User: An arginine on one helix of this target sits among the binder's glutamates and hydrophobic side chains. How is the interface built around it? The target is a peptidase M28 domain-containing protein from Escherichia coli, and the binder is an antibody Fv.

Target: MHYHQRPDTLRPEQLEKTVRYLTQTVHPRSADNIDNLNRSAEYIKEVFISSGARVTAQDIPITGGPYKNIVANYGPADGPLIIIGAHYDSVSSYENDQLTYTPGADDNASGVAGLLELARLLQQQAPKTGVQLVAYASEEPPFFRSDEMGSAVHAASLERPVKLMIALEMIGYYDSTA

Starting design: VH: EVKLHQSGAELVNPGASVKISCKAPGYNLTSSFMEWVKQRPGHGLEWIGEIDTETGNTNYNEKFKDKATFTADTSSNTAYMQLSSLTSDDSAVYYCAKSPIRYWGQGTTVTVSS VL: DIELTQSPSSMYASLGERVTITCKASQDINGFVNWFQQKPGKSPKTLIYHDFLENDGVPSRFSGSGSGQDYSLIISSLEFEDMGIYYCLQHFNLLFTFGGGTKLELK

In silico complex, binder last:
């Protein structure tokens, strides 16, 4: 019986579940592994929807896609907007002329896990100011610092005044030798 | 609420092919992946595979790789599954579902005459 | 393939009773379990997805729980309309597999 549960408490097991999914089931979730990337987007979208968000997918117009940002809206549909974002793509790179992939647990599965837990808190307590939670694609090389970055596409589309923007990156860094 | 509408029941001869359609609403807030599932009378459910309706990429259960072919038409929001070289073992109810198998179609009964 | 074993295969229960149906996976599936209800002649209806996320319009008496290899669907107070067959599904490894089903009948 859970009458005295504190629903505003973050849950480490839920953070771990998200990180394990992103780093194991849909690994690598990189630009060159579009099925895994889209599966990651599906998971994020389903959690946002289940948390009561108004969710849209925002296409990123680049070759190799479709790549998309997942945008979850809470609170008033008009007026100032608070944006909290995390990228969900992982990186591939060449090291010693070999293509390698990282699981991306700390960059940026942990940021996504934090974002999804914020979604659950916003369901419990509707905000008085519009809040947008955004999972960004195309944030890693080769798209870094380009108009093709997911965050750049999202920023260019904004029509509401932005009160605050927060990026969740590497928030759960874990330097374990295991 | 997402509603998926499938094409009607099929009665076909052995060796023939059948194509089942699954129409999604024109506005879709859920996954771009469409799942296909088989249910034989008195048996459980079997996952056939999936198609990403945006890219056309498919992922088949190896058991059905030579039996089923998925396609999609984004202009009509319709996914298709073609079943080929039909035998009595293919007589079943076939479902489409939106990934991660959250919303189901009404099912399409395929009966292969013997 | 990840095998799912449901228990019991069938059961009888009374109105108002708390009902628990279990789904055991052959390996850790990290909570990626869906639960479905199927009534005779109808398509399945998703009750719970991702272990504990309630689908649209599902009564609050349905809940999921579990971790690792062991998962449960709980009906807190059985109603007449809850009769049918219940299935679990794992979607952890992108080769989706279903449990064999649990038939729930009124006593």
């Amino acid at each position: 019986m859970h009458y005295h549960q504190r629903p505003d408490t973050l849950r480490p097991e839920q953070l771990e579940k998200t990180v394990r999914y992103l780093t194991q089931t849909v690994h690598p979730r990189s630009a060159d592994n579009i099925d895994n990337l889209n599966r990651s987007a599906e998971y994020i979208k389903e959690v946002f929807i289940s948390s009561g968000a108004r969710v849209t997918a925002q296409d990123i117009p680049i070759t190799g896609g479709p790549y998309k940002n997942i945008v979850a809206n809470y609170g008033p549909a008009d007026g100032p907007l608070i944006i909290i974002g995390a990228h969900y793509d992982s990186v591939s790179s060449y090291e010693n002329d070999q293509l390698t992939y990282t699981p991306g647990a700390d960059d940026n599965a942990s940021g996504v896990a934090g974002l999804l837990e914020l979604a659950r808190l916003l369901q419990q307590q509707a905000p008085k100011t519009g809040v947008q939670l955004v999972a960004y694609a195309s944030e890693e090389p080769p798209f870094f610092r380009s108009d093709e970055m997911g965050s750049a596409v999202h920023a260019a589309s904004l029509e509401r005044p932005v009160k605050l923007m927060i990026a969740l990156e590497m928030i759960g860094y874990y330097d374990s030798t295991a | 609420e997402v509603k998926l509408h499938q094409s009607g029941a099929e009665l076909v001869n052995p060796g023939a092919s059948v194509k089942i359609s699954c129409k999604a609403p024109g506005y879709n807030l859920t996954s771009s992946f469409m799942e296909w599932v088989k249910q034989r009378p008195g048996h459980g459910l079997e996952w056939i595979g999936e198609i990403d309706t945006e890219t056309g990429n498919t992922n088949y259960n190896e058991k059905f790789k030579d039996k089923a072919t998925f396609t999609a038409d984004t202009s009509s929001n319709t996914a298709y599954m073609q079943l080929s070289s039909l035998t009595s073992d293919d007589s079943a109810v076939y479902y489409c579902a939106k990934s991660p198998i959250r919303y189901w179609g009404q099912g399409t009964t395929v009966t292969v005459s013997s | 393939d990840i095998e799912l074993t449901q228990s019991p295969s069938s059961m009888y229960a009374s109105l108002g009773e708390r009902v628990t149906i279990t789904c055991k996976a052959s390996q850790d599936i990290n909570g990626f379990v869906n639960w479905f209800q199927q009534k005779p002649g109808k398509s399945p209806k998703t009750l719970i997805y991702h272990d504990f996320l309630e689908n649209d319009g599902v009564p609050s008496r349905f809940s999921g729980s579990g971790s690792g290899q062991d998962y449960s669907l709980i009906i807190s107070s059985l109603e007449f309309e809850d009769m049918g067959i219940y299935y679990c599904l794992q979607h952890f490894n992108l080769l989706f597999t279903f449990g064999g089903g649990t038939k729930l009948e009124l006593k």

Advisor: That is target R39. It forms salt bridges with heavy-chain (HC) E35 and E50 and rests against HC F33 and light-chain (LC) L94. The HC also reaches target D35, N38, E42, E46, P66 and K68, while the LC covers target K17, R20, Y21 and Y43.

All structures and binding outcomes here are computed, not measured in a laboratory. Numbering runs sequentially along each chain, and each mutant is compared with the parent, the best design up to that point.

User: What does LC F92H do in CDR-L3?

Advisor: It ranks worse, so phenylalanine stays. LC F92 hydrogen-bonds to target T25 through backbone, which histidine could in principle preserve. The mutant cannot be placed reliably, leaving the loss unexplained.

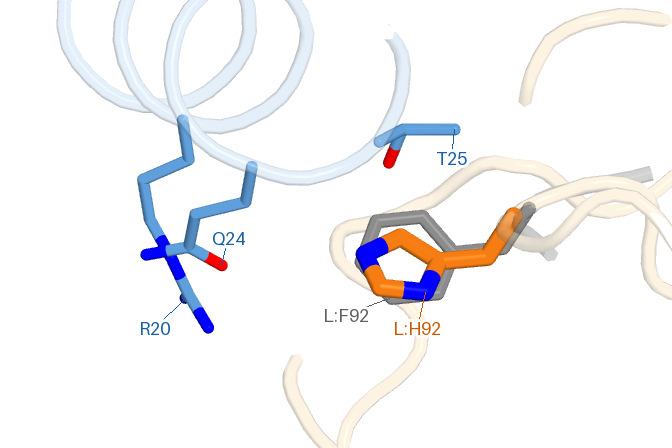
LC F92H near target R20, Q24 and T25, with the old side chain gray, the new one orange and target residues blue. Each close-up shows one of several predicted models, with close polar atoms joined by dashes; the text goes by what most predictions agree on, which may be fewer bonds.

User: And LC G31Q, in CDR-L1?

Advisor: This substitution is predicted to diminish binding and is dropped. The glycine only grazes target K17, and the glutamine's position is uncertain, so the contacts offer no reason.

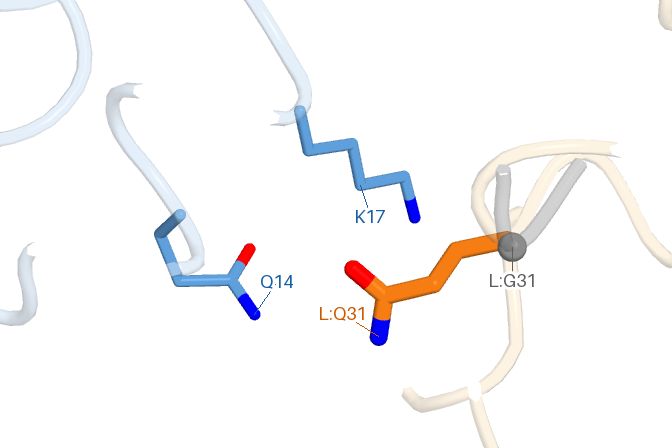
LC G31Q, laid onto the parent's pose, beside target Q14 and K17.

User: How about LC D28V in the same loop?

Advisor: It is predicted to be harmful, and the parent stands. LC D28 makes a salt bridge with target R20, which an uncharged valine cannot form. That is a plausible cause, though the mutant has no dependable structure to confirm it.

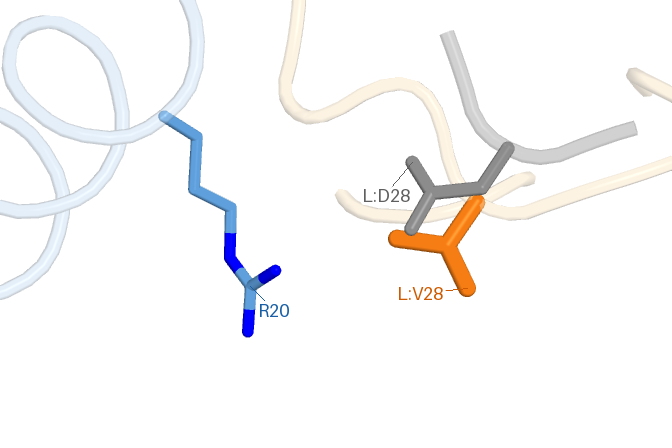
LC D28V beside target R20.

User: What happens with HC F33Y in CDR-H1?

Advisor: The mutant ranks worse and is set aside. HC F33 lies against target N38 and R39. Tyrosine adds a hydroxyl that may be hard to accommodate there, but its placement is too uncertain to tell.

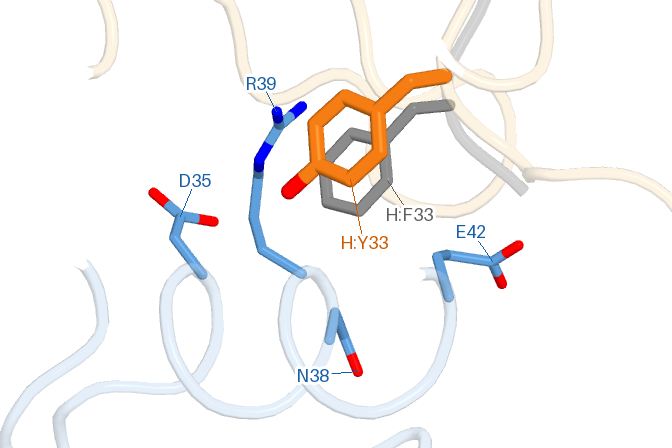
HC F33Y with target D35, N38, R39 and E42.

User: And the same exchange in CDR-L3, LC F96Y?

Advisor: It is predicted to diminish binding, so the starting design remains the parent. LC F96 just brushes target R39. With no trustworthy pose for the tyrosine, the cause stays open.

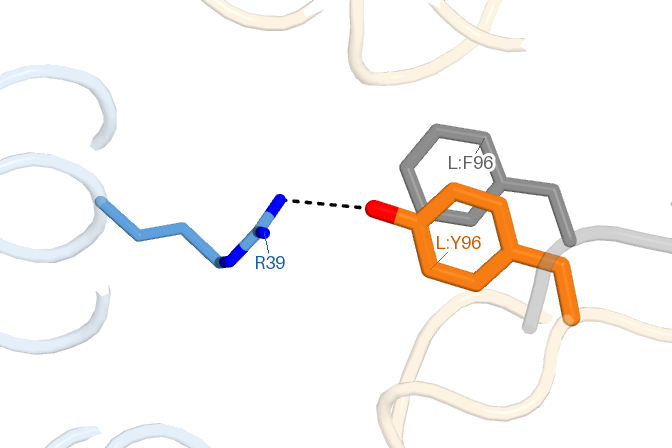
LC F96Y near target R39.

User: What about LC F32I in CDR-L1?

Advisor: It ranks far better and becomes the parent. The phenylalanine leans on target K17, Y21 and Y43, whereas isoleucine keeps only Y21. Across the interface, HC F33 gains packing against target D35. Perhaps the smaller, branched side chain lets the whole Fv settle more favorably, since the local contacts alone do not explain so large a gain.

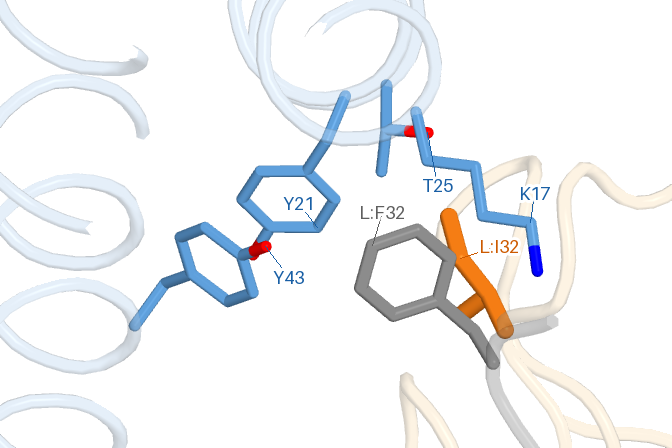
LC F32I among target K17, Y21, T25 and Y43.

User: How does HC D52Y fare in CDR-H2?

Advisor: It is predicted to boost binding and is carried forward with LC I32. The aspartate holds a negative charge close to target D35, which is also negative. Tyrosine is neutral and lies against target N38 and P66. Relief of repulsion and added packing probably both help, although this mutant cannot separate them.

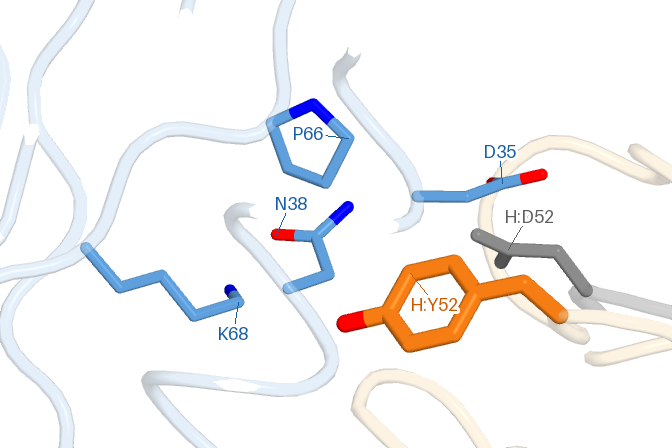
HC D52Y with target D35, N38, P66 and K68.

User: What does HC F33L do?

Advisor: It ranks far worse and is rejected. The parent's ring spans target D35, N38 and R39, while leucine reaches only R39. Hydrophobicity alone seems insufficient, and this stretch of helix appears to suit a broad, flat ring without tyrosine's hydroxyl.

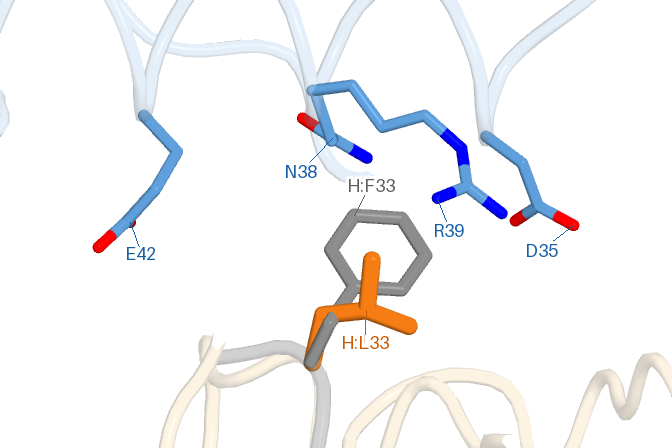
HC F33L beside target D35, N38, R39 and E42.

User: Back in CDR-L3, what about LC F92S?

Advisor: It is predicted to be harmless but no improvement, so the parent keeps phenylalanine. The backbone hydrogen bond with target T25 survives with serine, suggesting that the ring is dispensable in this parent. Histidine's poorer result is therefore unlikely to reflect simply the loss of phenylalanine.

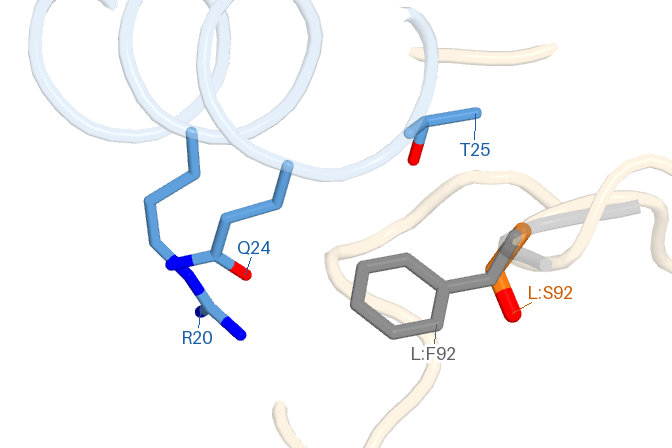
LC F92S near target R20, Q24 and T25.

User: And HC Y52R?

Advisor: That mutant ranks worse, and tyrosine stays. Arginine touches target N38 and hydrogen-bonds to it, but gives up the tyrosine's contact with target P66. HC F33 also loses target N38, and HC T55 loses target P66. A positive charge might look attractive near target D35, yet neutral aromatic packing seems to serve this spot better.

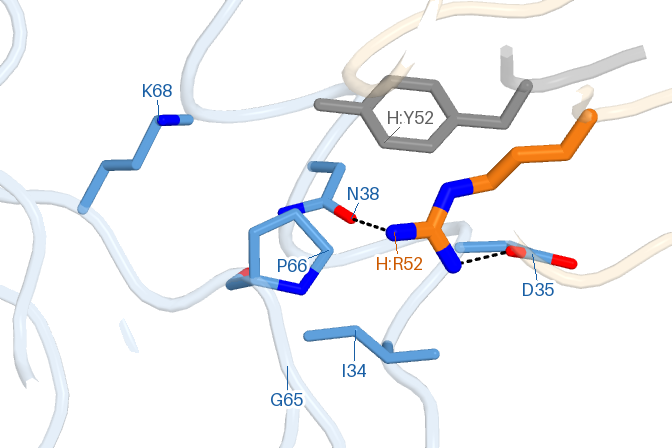
HC Y52R among target I34, D35, N38, G65, P66 and K68.

User: What is the effect of LC N30D in CDR-L1?

Advisor: It is predicted to be harmful and is not kept. The asparagine hydrogen-bonds to the backbone of target K17 and to target R20, against which it also packs. Aspartate only skims target R20 and Q24, and the salt bridge from LC D28 to R20 disappears, although LC F52 gains contact with target Q14. Asparagine's amide can both donate and accept hydrogen bonds, and losing the donor may unsettle this network.

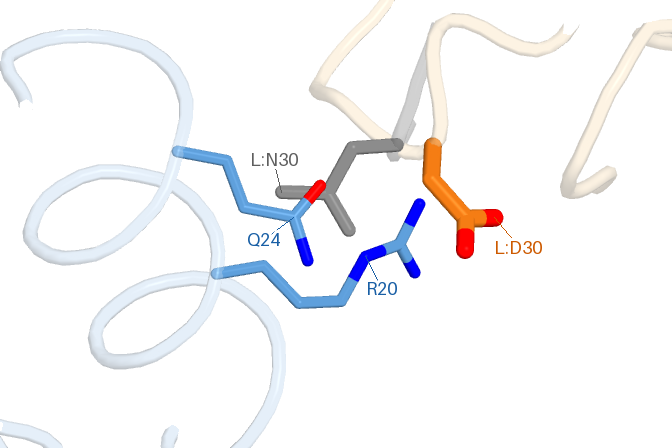
LC N30D near target R20 and Q24, with the parent laid onto the mutant's pose.

User: How about HC P100L in CDR-H3?

Advisor: This substitution is predicted to be helpful and joins the parent. Proline has no consistent target contact at this stage, whereas leucine nestles against target R39 and Y43. Elsewhere, LC H91 gains a hydrogen bond to target Y21, LC F92 meets target Q24, and the backbones of LC G66 and target M1 hydrogen-bond. Leucine probably fills space beside the arginine's stalk and the tyrosine's ring, and removing proline may also let the loop adjust.

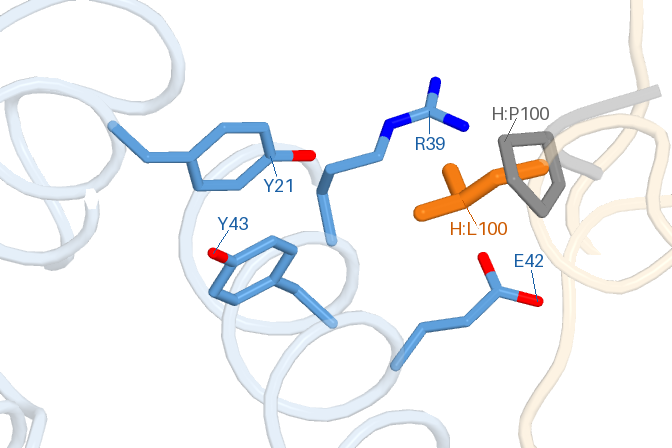
HC P100L with target Y21, R39, E42 and Y43.

User: With that leucine in place, how does HC F33L compare?

Advisor: It again ranks worse, so phenylalanine is retained. The ring covers target D35, N38 and R39, and the residue makes a backbone hydrogen bond with target E42. Leucine scarcely reaches R39. HC Y52 picks up target D35, but HC E35 loses its salt bridge to R39, HC L100 loses target Y43, and HC S31 loses its backbone hydrogen bond with target K45. The ring thus appears to support its neighbors' contacts too.

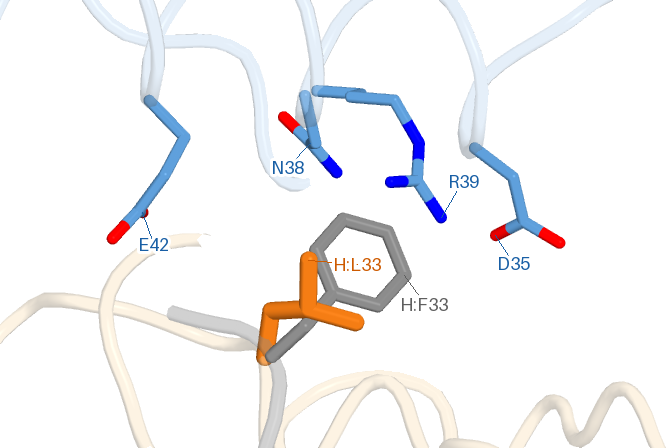
HC F33L with target D35, N38, R39 and E42.

User: What does HC S31A do in CDR-H1?

Advisor: It ranks about level with the parent, which is unchanged. Alanine preserves both the backbone hydrogen bond with target K45 and the packing against target K68, so the serine hydroxyl seems unnecessary. Target E42 gains a hydrogen bond from HC S32 and contact with HC L100, without a clear benefit.

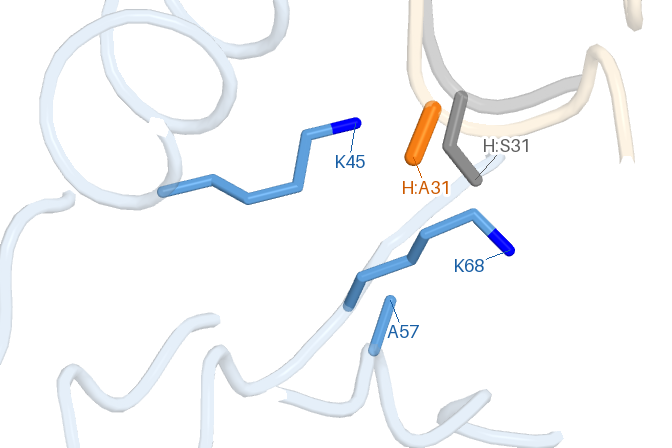
HC S31A beside target K45, A57 and K68.

User: And LC G31K?

Advisor: It is predicted to leave binding about the same, and glycine stays. Lysine lies against target K17, which glycine hardly reaches. LC I32 and H50 also gain contact with K17, including a hydrogen bond from H50, while LC G66 loses its backbone bond to target M1. These changes may cancel out. Since a long side chain fits in this parent, bulk alone is a poor explanation for the earlier glutamine result.

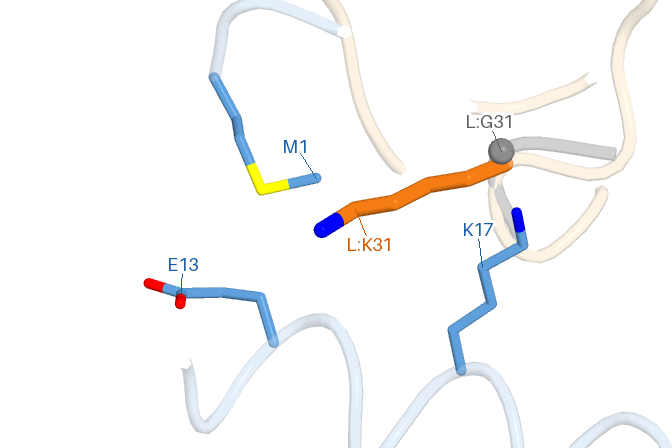
LC G31K near target M1, E13 and K17.

User: Which design comes out best overall?

Advisor: The one carrying HC D52Y/P100L and LC F32I. It ranks far better than the starting design, and its interface is predicted with confidence.

Final design: VH: EVKLHQSGAELVNPGASVKISCKAPGYNLTSSFMEWVKQRPGHGLEWIGEIYTETGNTNYNEKFKDKATFTADTSSNTAYMQLSSLTSDDSAVYYCAKSLIRYWGQGTTVTVSS VL: DIELTQSPSSMYASLGERVTITCKASQDINGIVNWFQQKPGKSPKTLIYHDFLENDGVPSRFSGSGSGQDYSLIISSLEFEDMGIYYCLQHFNLLFTFGGGTKLELK

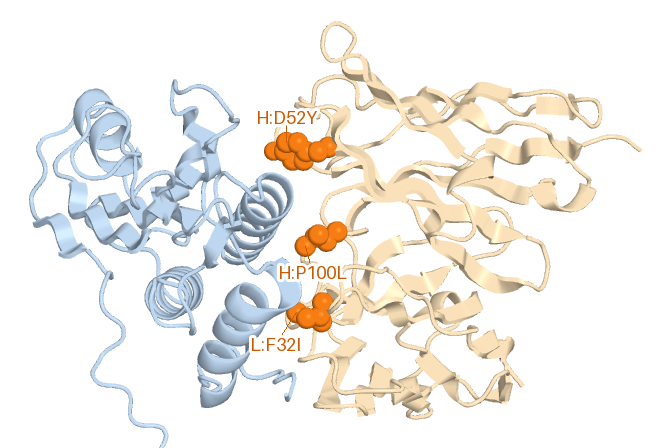
The whole final complex, with the target pale blue, the binder pale orange and the side chains that differ from the start as orange spheres.

User: So what does this target want from a binder?

Advisor: The predictions favor surrounding target R39 with both charge and packing: glutamates at HC 35 and 50, phenylalanine at HC 33, and leucines at HC 100 and LC 94. The glutamates and LC L94 are supported by modelled contacts only, as no mutant changes them. A neutral aromatic at HC 52 suits the patch around target N38, and a compact, branched hydrophobic residue at LC 32 suits target Y21. Near target K17 and R20, the preference is for an acid at LC 28 and an amide at LC 30.

HC 31, LC 31 and LC 92 tolerate alanine, lysine and serine respectively, without gain, though glutamine at LC 31 and histidine at LC 92 rank worse in the starting design. The predictions also disfavor leucine or tyrosine at HC 33, aspartate or arginine at HC 52, tyrosine at LC 96, and substitutions that break the polar network around target R20.